# Fitting a helical minibinder to a UTRA domain

How can a helical protein grip a site made largely of loops, where aromatic rings and prolines lie among charged side chains and backbone polar groups? Covering the nonpolar parts can be favorable, but any polar group cut off from water needs a new partner. The target here is a UTRA domain-containing protein from Actinomycetes, and the binder has 94 residues.

Target sequence: MTSEHADRYRTARGTGPSTPYTRDQGIDWSEYRLDKRFEQVQADAELAALFGCEPGERLLARHFVFYDNDQPTQMSTSYVRWSDVAGTPVADPINEPWPGGTRAQLATLGISVKQVTESFTAAMPTEHEAAVLRIGAGVPVLRYTRRHIADTGRVVEVAHPIVRRGDTTVVDFVIDLDD

Starting binder: SYFNLSGYSDDEILEEFEKYVEENLGGSAMFQYLLKQAEKDEKMKKFLVFLFKKFMEGEDINDLGDELLEFVEEEDIDLSKEDIKIILKKLYDN

Modelled complex:
Amino acid sequence: MTSEHADRYRTARGTGPSTPYTRDQGIDWSEYRLDKRFEQVQADAELAALFGCEPGERLLARHFVFYDNDQPTQMSTSYVRWSDVAGTPVADPINEPWPGGTRAQLATLGISVKQVTESFTAAMPTEHEAAVLRIGAGVPVLRYTRRHIADTGRVVEVAHPIVRRGDTTVVDFVIDLDD
Amino acid sequence: SYFNLSGYSDDEILEEFEKYVEENLGGSAMFQYLLKQAEKDEKMKKFLVFLFKKFMEGEDINDLGDELLEFVEEEDIDLSKEDIKIILKKLYDN
Repeated sequence: MTSEHADRYRTARGTGPSTPYTRDQGIDWSEYRLDKRFEQVQADAELAALFGCEPGERLLARHFVFYDNDQPTQMSTSYVRWSDVAGTPVADPINEPWPGGTRAQLATLGISVKQVTESFTAAMPTEHEAAVLRIGAGVPVLRYTRRHIADTGRVVEVAHPIVRRGDTTVVDFVIDLDD
Repeated sequence: SYFNLSGYSDDEILEEFEKYVEENLGGSAMFQYLLKQAEKDEKMKKFLVFLFKKFMEGEDINDLGDELLEFVEEEDIDLSKEDIKIILKKLYDN
């Protein structure tokens, strides 16, 4: 069952299988806001373990805040190896956002993603998360780590953490069972 | 009104779209990628042709967005509402 959750993203009609703010509402197609800030960092022990690389490896950290109608709904930090993106449009924040998300973005570099893993935790927000998401300290969040894994088995992107408002987030799964 | 693509073949429409991207969208890496996909993917080709024809006819972004959502559902094209929003924003914000 570990990979079935990720399979939902190929059939999702939104930015993910649980983006409820776009359902049953009139759509303002002119509305899209994404705050973005990129910086180079060195992998600490945790990120190195998630990537399967050595601590100290140079990564591009891509900090995002996603909005729906001026309300922040998600914040995340996405890491990619600097060696994979240096000198490419992926390293320039002006090219965000990408239709088809990170998988489509990495495909422009010749990287074929075969697997996505996601590890979820329910949590109370940190002070920083509460401030960025404009939620009270008593509003829970869904915090998770996502990895994109190439067809070679190499981890090519780690989003750690992704933090979504827990009071408005529904994660839906459909699992087709063979008889 | 001034950029009627009626009578153009799908390939001719995509050639005009590529020129538009170069001349008006700074050679957007995102659109160049999509146009390359259309060379190998008939569904992406259909989408970009429909998108550019309607855009050049001067359609309002909200009318076109609704039509694109219906189009991708009817043609079983693997593009989400969010993908359509991204594409429209980049096309209309120049």

All structures and binding effects are computed, and would take experiments to confirm. Each step mutates the binder and compares it with the reference, the best design so far.

## Step 1

Ala29, Leu69 and Lys90 touch the target's Pro89, Trp29 and Pro97, respectively. What do A29Y, L69Y and K90Y do together?

The modelled interface deteriorates sharply, leaving no reliable binding geometry. The rings may crowd the site, though none can be singled out.

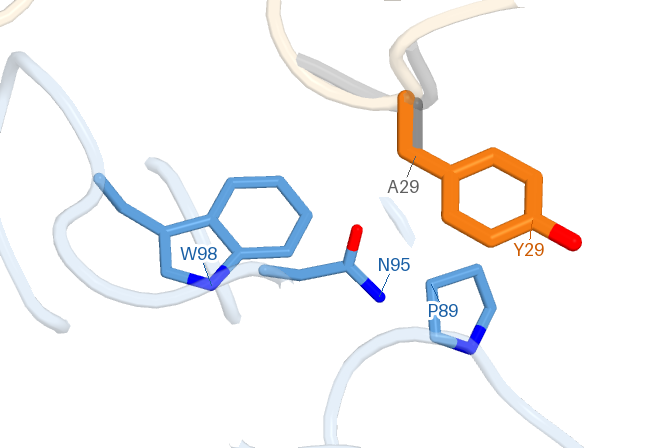
A29Y overlaid on the reference pose, with the old side chain gray, the new one orange and target Pro89, Asn95 and Trp98 blue. The close-ups each come from a single predicted structure, whose polar contacts are dashed; some don't hold up in repeat predictions, and the text doesn't count them.

## Step 2

Asp83, in helix 5, touches target Pro99 and hydrogen-bonds to the backbone of Gly100. How does D83L fare?

It is predicted to be strongly deleterious, with no dependable pose. Leucine's side chain cannot hydrogen-bond, so the loss of that polar anchor is a likely cause.

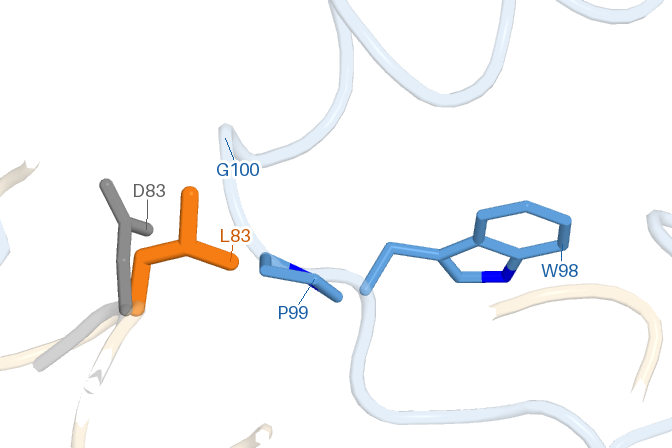
D83L overlaid on the reference pose, near target Trp98, Pro99 and Gly100.

## Step 3

Tyr33 meets target Thr108, Lys90 meets target Pro97, and the loop residue Ile77 has no lasting partner. What follows from Y33W, I77M and K90R?

The modelled interface improves, and this becomes the reference. Trp33 keeps the Thr108 contact, while Met77 stays unengaged. Arg90 and Lys85 gain hydrogen bonds to the target backbone at Pro97 and Asp28, respectively. A broader ring and arginine's guanidinium group may both help, but their contributions cannot be separated.

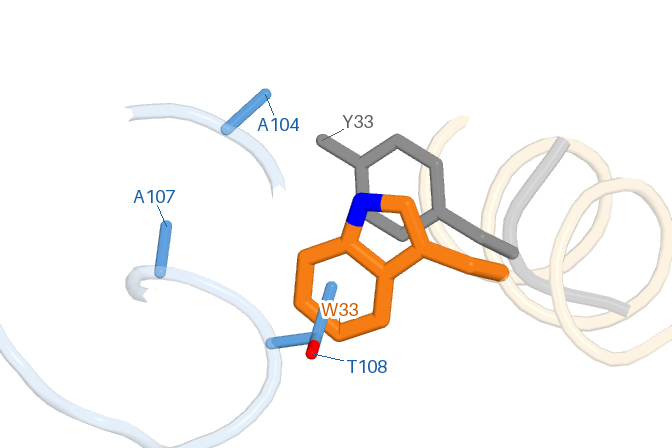
Y33W beside target Ala104, Ala107 and Thr108.

## Step 4

Leu69 and Ile84 both lie against target Trp29, and Arg90 bonds to the target backbone at Pro97. How do L69A, I84K and R90T compare?

The predicted effect is strongly negative, and the binder's placement becomes uncertain. Less nonpolar cover for the tryptophan, a charge beside it or a shorter reach at position 90 could each contribute.

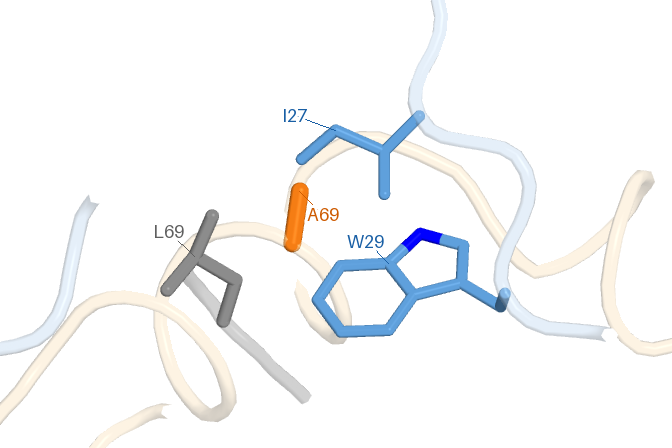
L69A overlaid on the reference pose, near target Ile27 and Trp29.

## Step 5

Lys81, in helix 5, rests against target Ile27 and Trp29. What does K81I do?

The modelled interface improves greatly, giving a new reference. Ile81 touches the same residues, so the gain probably comes from chemistry: a branched hydrocarbon suits these nonpolar neighbors and avoids the cost of drawing a charge away from water.

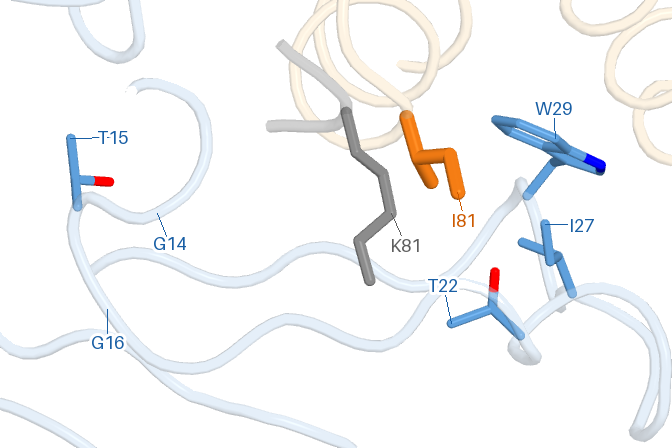
K81I with target Ile27, Trp29 and their surroundings.

## Step 6

Ser9, Glu67 and Ser80 make no persistent target contacts in the reference. What comes of S9T, E67D and S80T?

The combination is predicted to be neutral and is not kept. Thr80 grazes target Arg8, and Lys85 loses its bond to target Asp28, suggesting that this bond is dispensable.

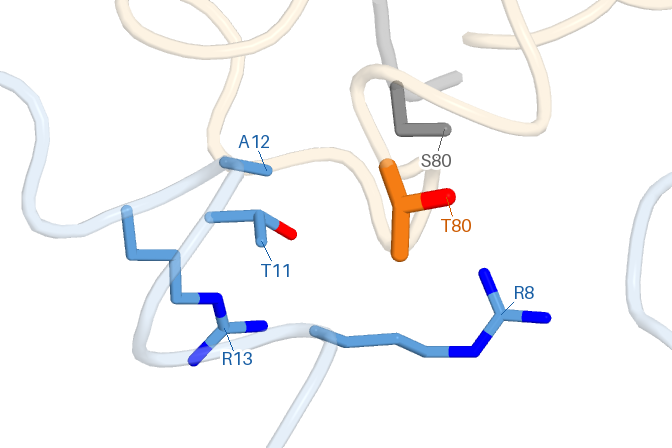
S80T near target Arg8, Thr11, Ala12 and Arg13.

## Step 7

The loop residue Asp76 only brushes target His5. How does D76H fare?

The modelled interface is essentially unchanged, so the reference stands. His76 finds no regular partner, and the original contact probably contributes little.

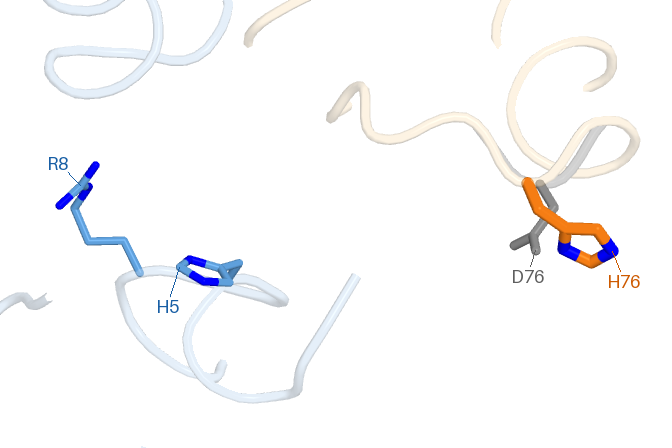
D76H near target His5 and Arg8.

## Step 8

Ser9 has no stable contact, while Glu73 forms a salt bridge with target Arg23. Lys85 bonds to the target backbone at Asp28 and Glu31, pairs with Glu31's charge, and touches Trp29 and Tyr32. What do S9T, E73I and K85A do?

The modelled interface deteriorates badly, and the pose shifts. Ile73 meets target Ala6, while Ala85 keeps only the aromatic contacts. Despite new contacts elsewhere, the binder's Ala29 and Met30 leave target Trp98. The lost polar links at 73 and 85 probably help hold the binder in register.

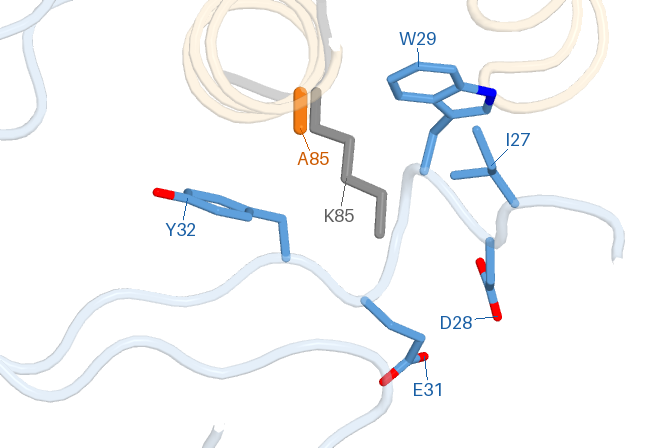
K85A beside target Asp28, Trp29, Glu31 and Tyr32.

## Step 9

Ala29 touches target Pro89 and Trp98, Asp66 hydrogen-bonds to target Trp29, and Asp83 engages target Pro99 and Gly100. What results from A29V, D66H and D83G?

The set is predicted to be highly deleterious, yielding no trustworthy pose. Removing Asp83's hydrogen bond may suffice, as step 2 suggests, so the other mutations cannot be judged separately.

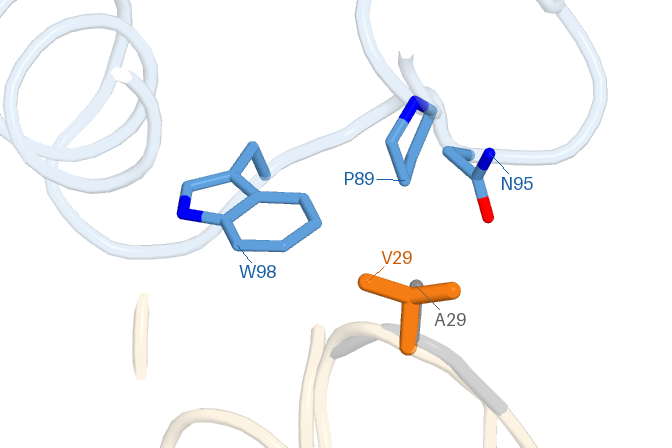
A29V overlaid on the reference pose, near target Pro89, Asn95 and Trp98.

## Step 10

The binder's Ser28 sits in a loop without lasting target contact. What effect does S28D have?

The predicted effect is negative. The new aspartate also has no partner, and Arg90 gains a bond to the backbone of target Asn95. These contacts do not explain the decline.

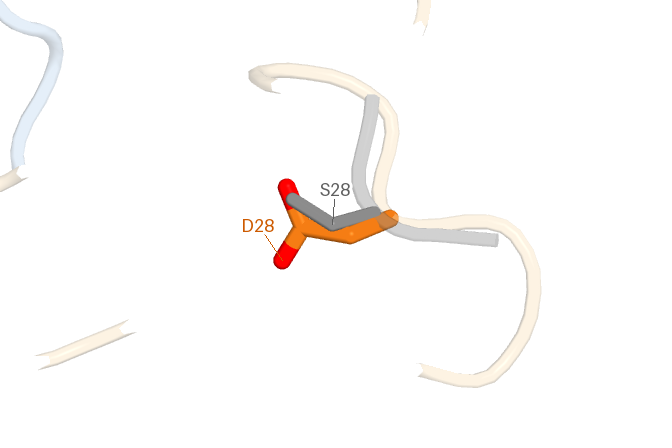
S28D, with no target residue close enough to draw.

## Step 11

Ile61 touches target Trp29 and Ser30, Glu73 pairs with target Arg23, and Ile81 meets target Ile27 and Trp29. How do I61E, E73K and I81K fare?

The modelled interface deteriorates markedly as the binder shifts. Glu61 keeps the same neighbors and Lys73 pairs with target Asp24, but Lys81 loses Ile27, and helix 2 loses target Trp98. Reversing step 5 probably accounts for part of the decline, and another charge beside Trp29 may add to it.

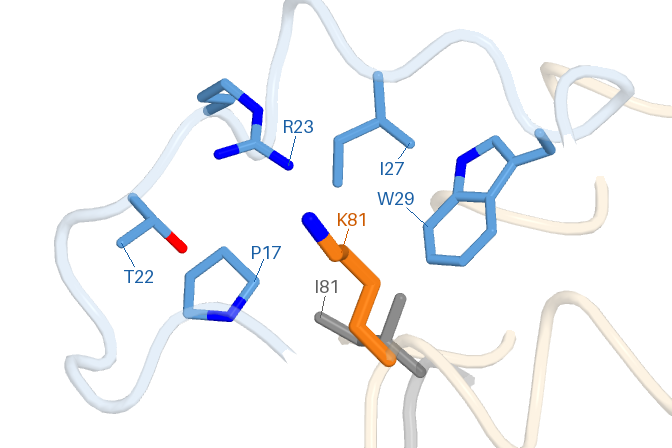
I81K near target Arg23, Ile27 and Trp29.

## Step 12

Asn62 touches target Trp29 and bonds to its backbone, Ile81 covers target Ile27 and Trp29, and Ile86 nestles among target Tyr32, Pro97, Trp98 and Pro99. What about N62Q, I81D and I86Y?

Together they are predicted to be severely deleterious, and no pose is well defined. Aspartate probably suits the nonpolar patch poorly, while the longer amide and bulky ring may disturb the fit.

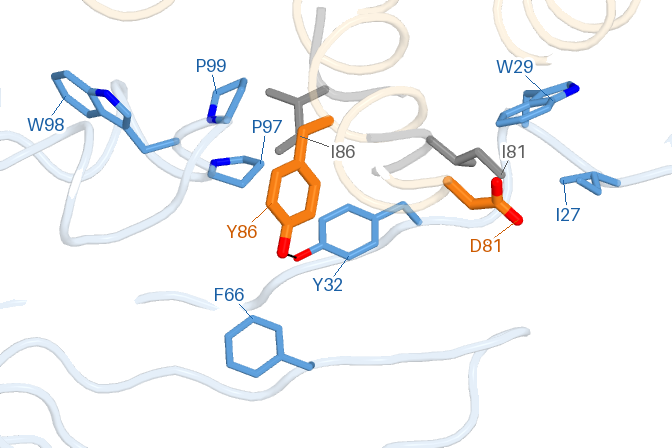
I86Y and I81D with target Ile27, Trp29, Tyr32 and Pro97 to Pro99.

## Step 13

Leu69 contacts target Arg23 and Trp29, Asp76 skims target His5, and Ile86 sits between target Tyr32 and Pro97 to Pro99. What do L69F, D76E and I86F bring?

The predicted effect is strongly negative, with the docking left in doubt. Both phenylalanines preserve nonpolar character, so size or shape may be the problem.

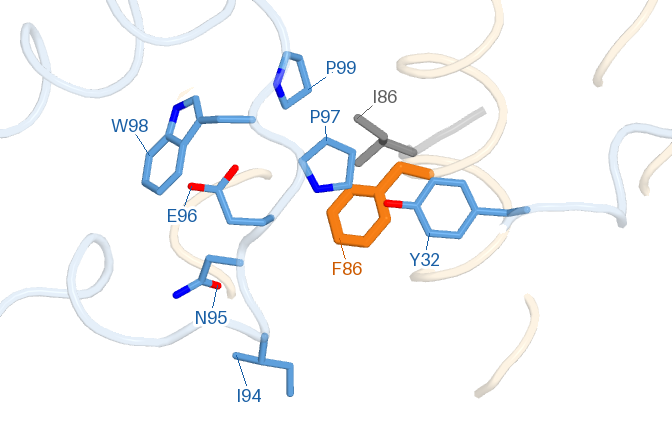
I86F near target Tyr32, Pro97, Trp98 and Pro99.

## Step 14

Glu82 lies against target Tyr32 and hydrogen-bonds to it. What happens with E82D?

This mutation is predicted to be neutral and is not carried forward. The shorter Asp82 still touches the ring but loses the bond, and Lys85's bond to target Asp28 also disappears. Neither bond seems essential.

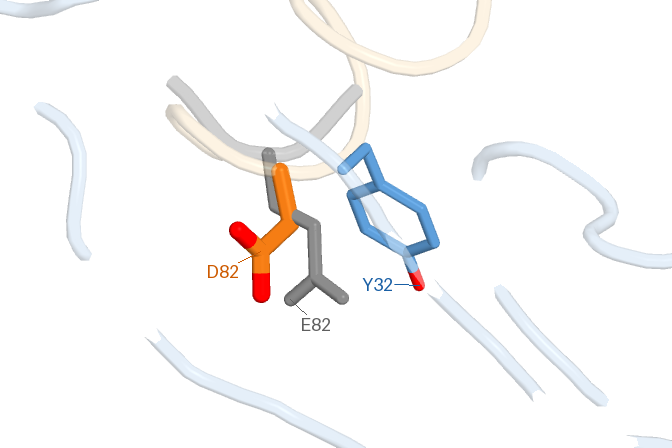
E82D beside target Tyr32.

## Step 15

The binder's Gln32, in helix 2, has no consistent target partner. How does Q32K compare?

The predicted effect is negligible, and the reference stays. Lys32 is equally unengaged, probably leaving its charge in water.

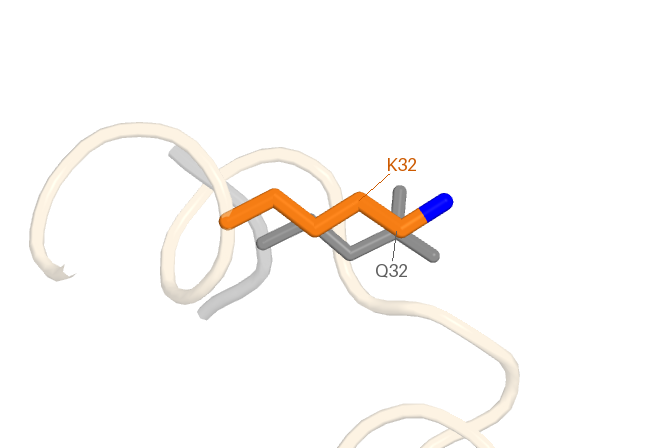
Q32K, with no target residue within drawing range.

## Step 16

Ser80 has no firm contact, Ile86 meets target Tyr32 and Pro97 to Pro99, and Arg90 bonds to Pro97's backbone. What follows from S80A, I86M and R90T?

The modelled interface deteriorates steeply, with no credible pose. Flexible methionine may fit less snugly than isoleucine, and threonine may be too short to reach the backbone.

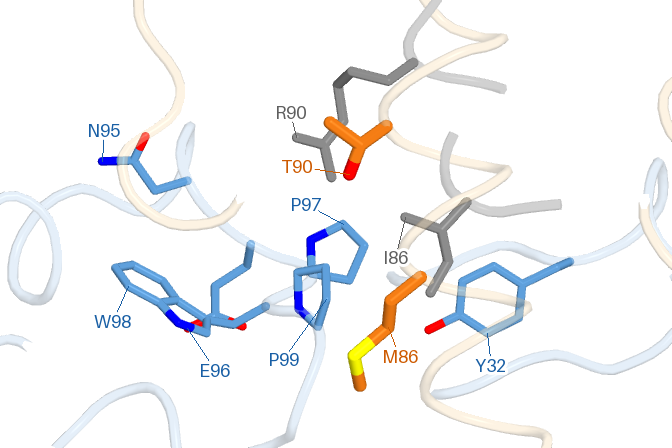
I86M and R90T near target Tyr32 and Asn95 to Pro99.

## Step 17

Gly65 lightly touches target Trp29, while Ile86 and Lys89 both meet target Tyr32, with Ile86 also reaching Pro97 to Pro99. What do G65W, I86V and K89Y do?

They are predicted to be strongly deleterious, leaving the pose unresolved. The added rings could clash, or valine could leave a gap.

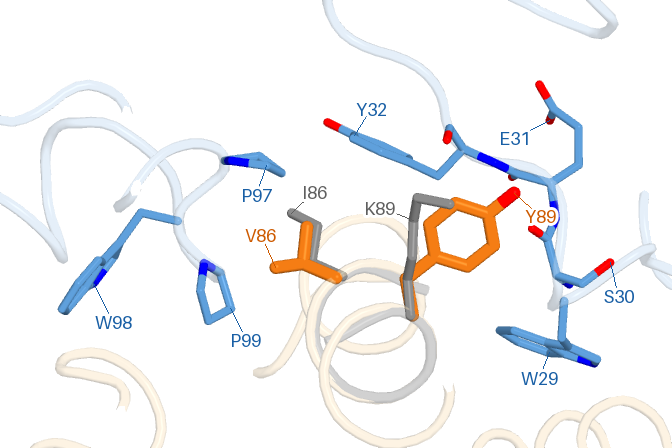
I86V and K89Y overlaid on the reference pose, near target Trp29 to Tyr32 and Pro97 to Pro99.

## The resulting design

The best design comes from step 5 and carries Y33W, I77M, K81I and K90R. Its interface is confidently modelled and is predicted to be far better than the starting one.

Final binder: SYFNLSGYSDDEILEEFEKYVEENLGGSAMFQWLLKQAEKDEKMKKFLVFLFKKFMEGEDINDLGDELLEFVEEEDMDLSIEDIKIILKRLYDN

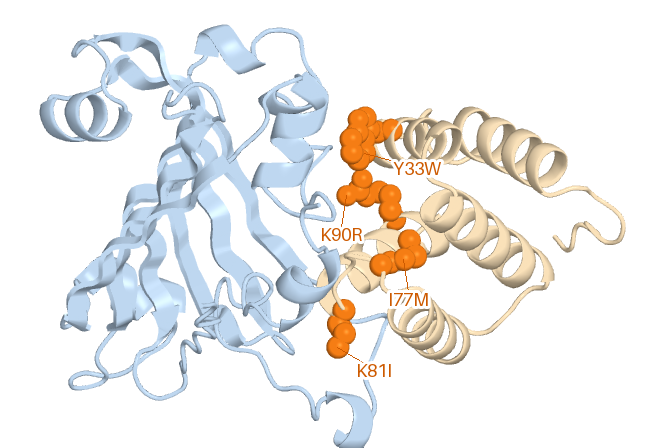
The final complex, with the target pale blue, the binder pale orange and the mutated side chains as orange spheres.

## What this target wants

The predictions favor nonpolar cover around target Trp29, supplied by the binder's Ile61, Leu69, Ile81, Ile84 and Leu88. Isoleucine in place of lysine at 81 is the clearest single gain. On the target's Pro97 to Pro99 loop, they favor Ile86 and Ile87, with Ala29, Met30 and Trp33 from helix 2 meeting Trp98. Every replacement of Ile86 fares poorly, though always alongside other mutations.

The favored polar residues reach specific target partners: Asp83 to the Gly100 backbone, Arg90 to the Pro97 backbone, Asn62 and Asp66 to Trp29, Lys85 to Glu31, and Glu73 to Arg23. Of these, only Asp83 is tested alone.

The predictions argue against removing these links, placing charges in the nonpolar cover of Trp29, adding rings at 69 or 86, or putting aspartate at binder position 28. The changes tried at binder positions 32, 76 and 82 are tolerated but offer no predicted gain.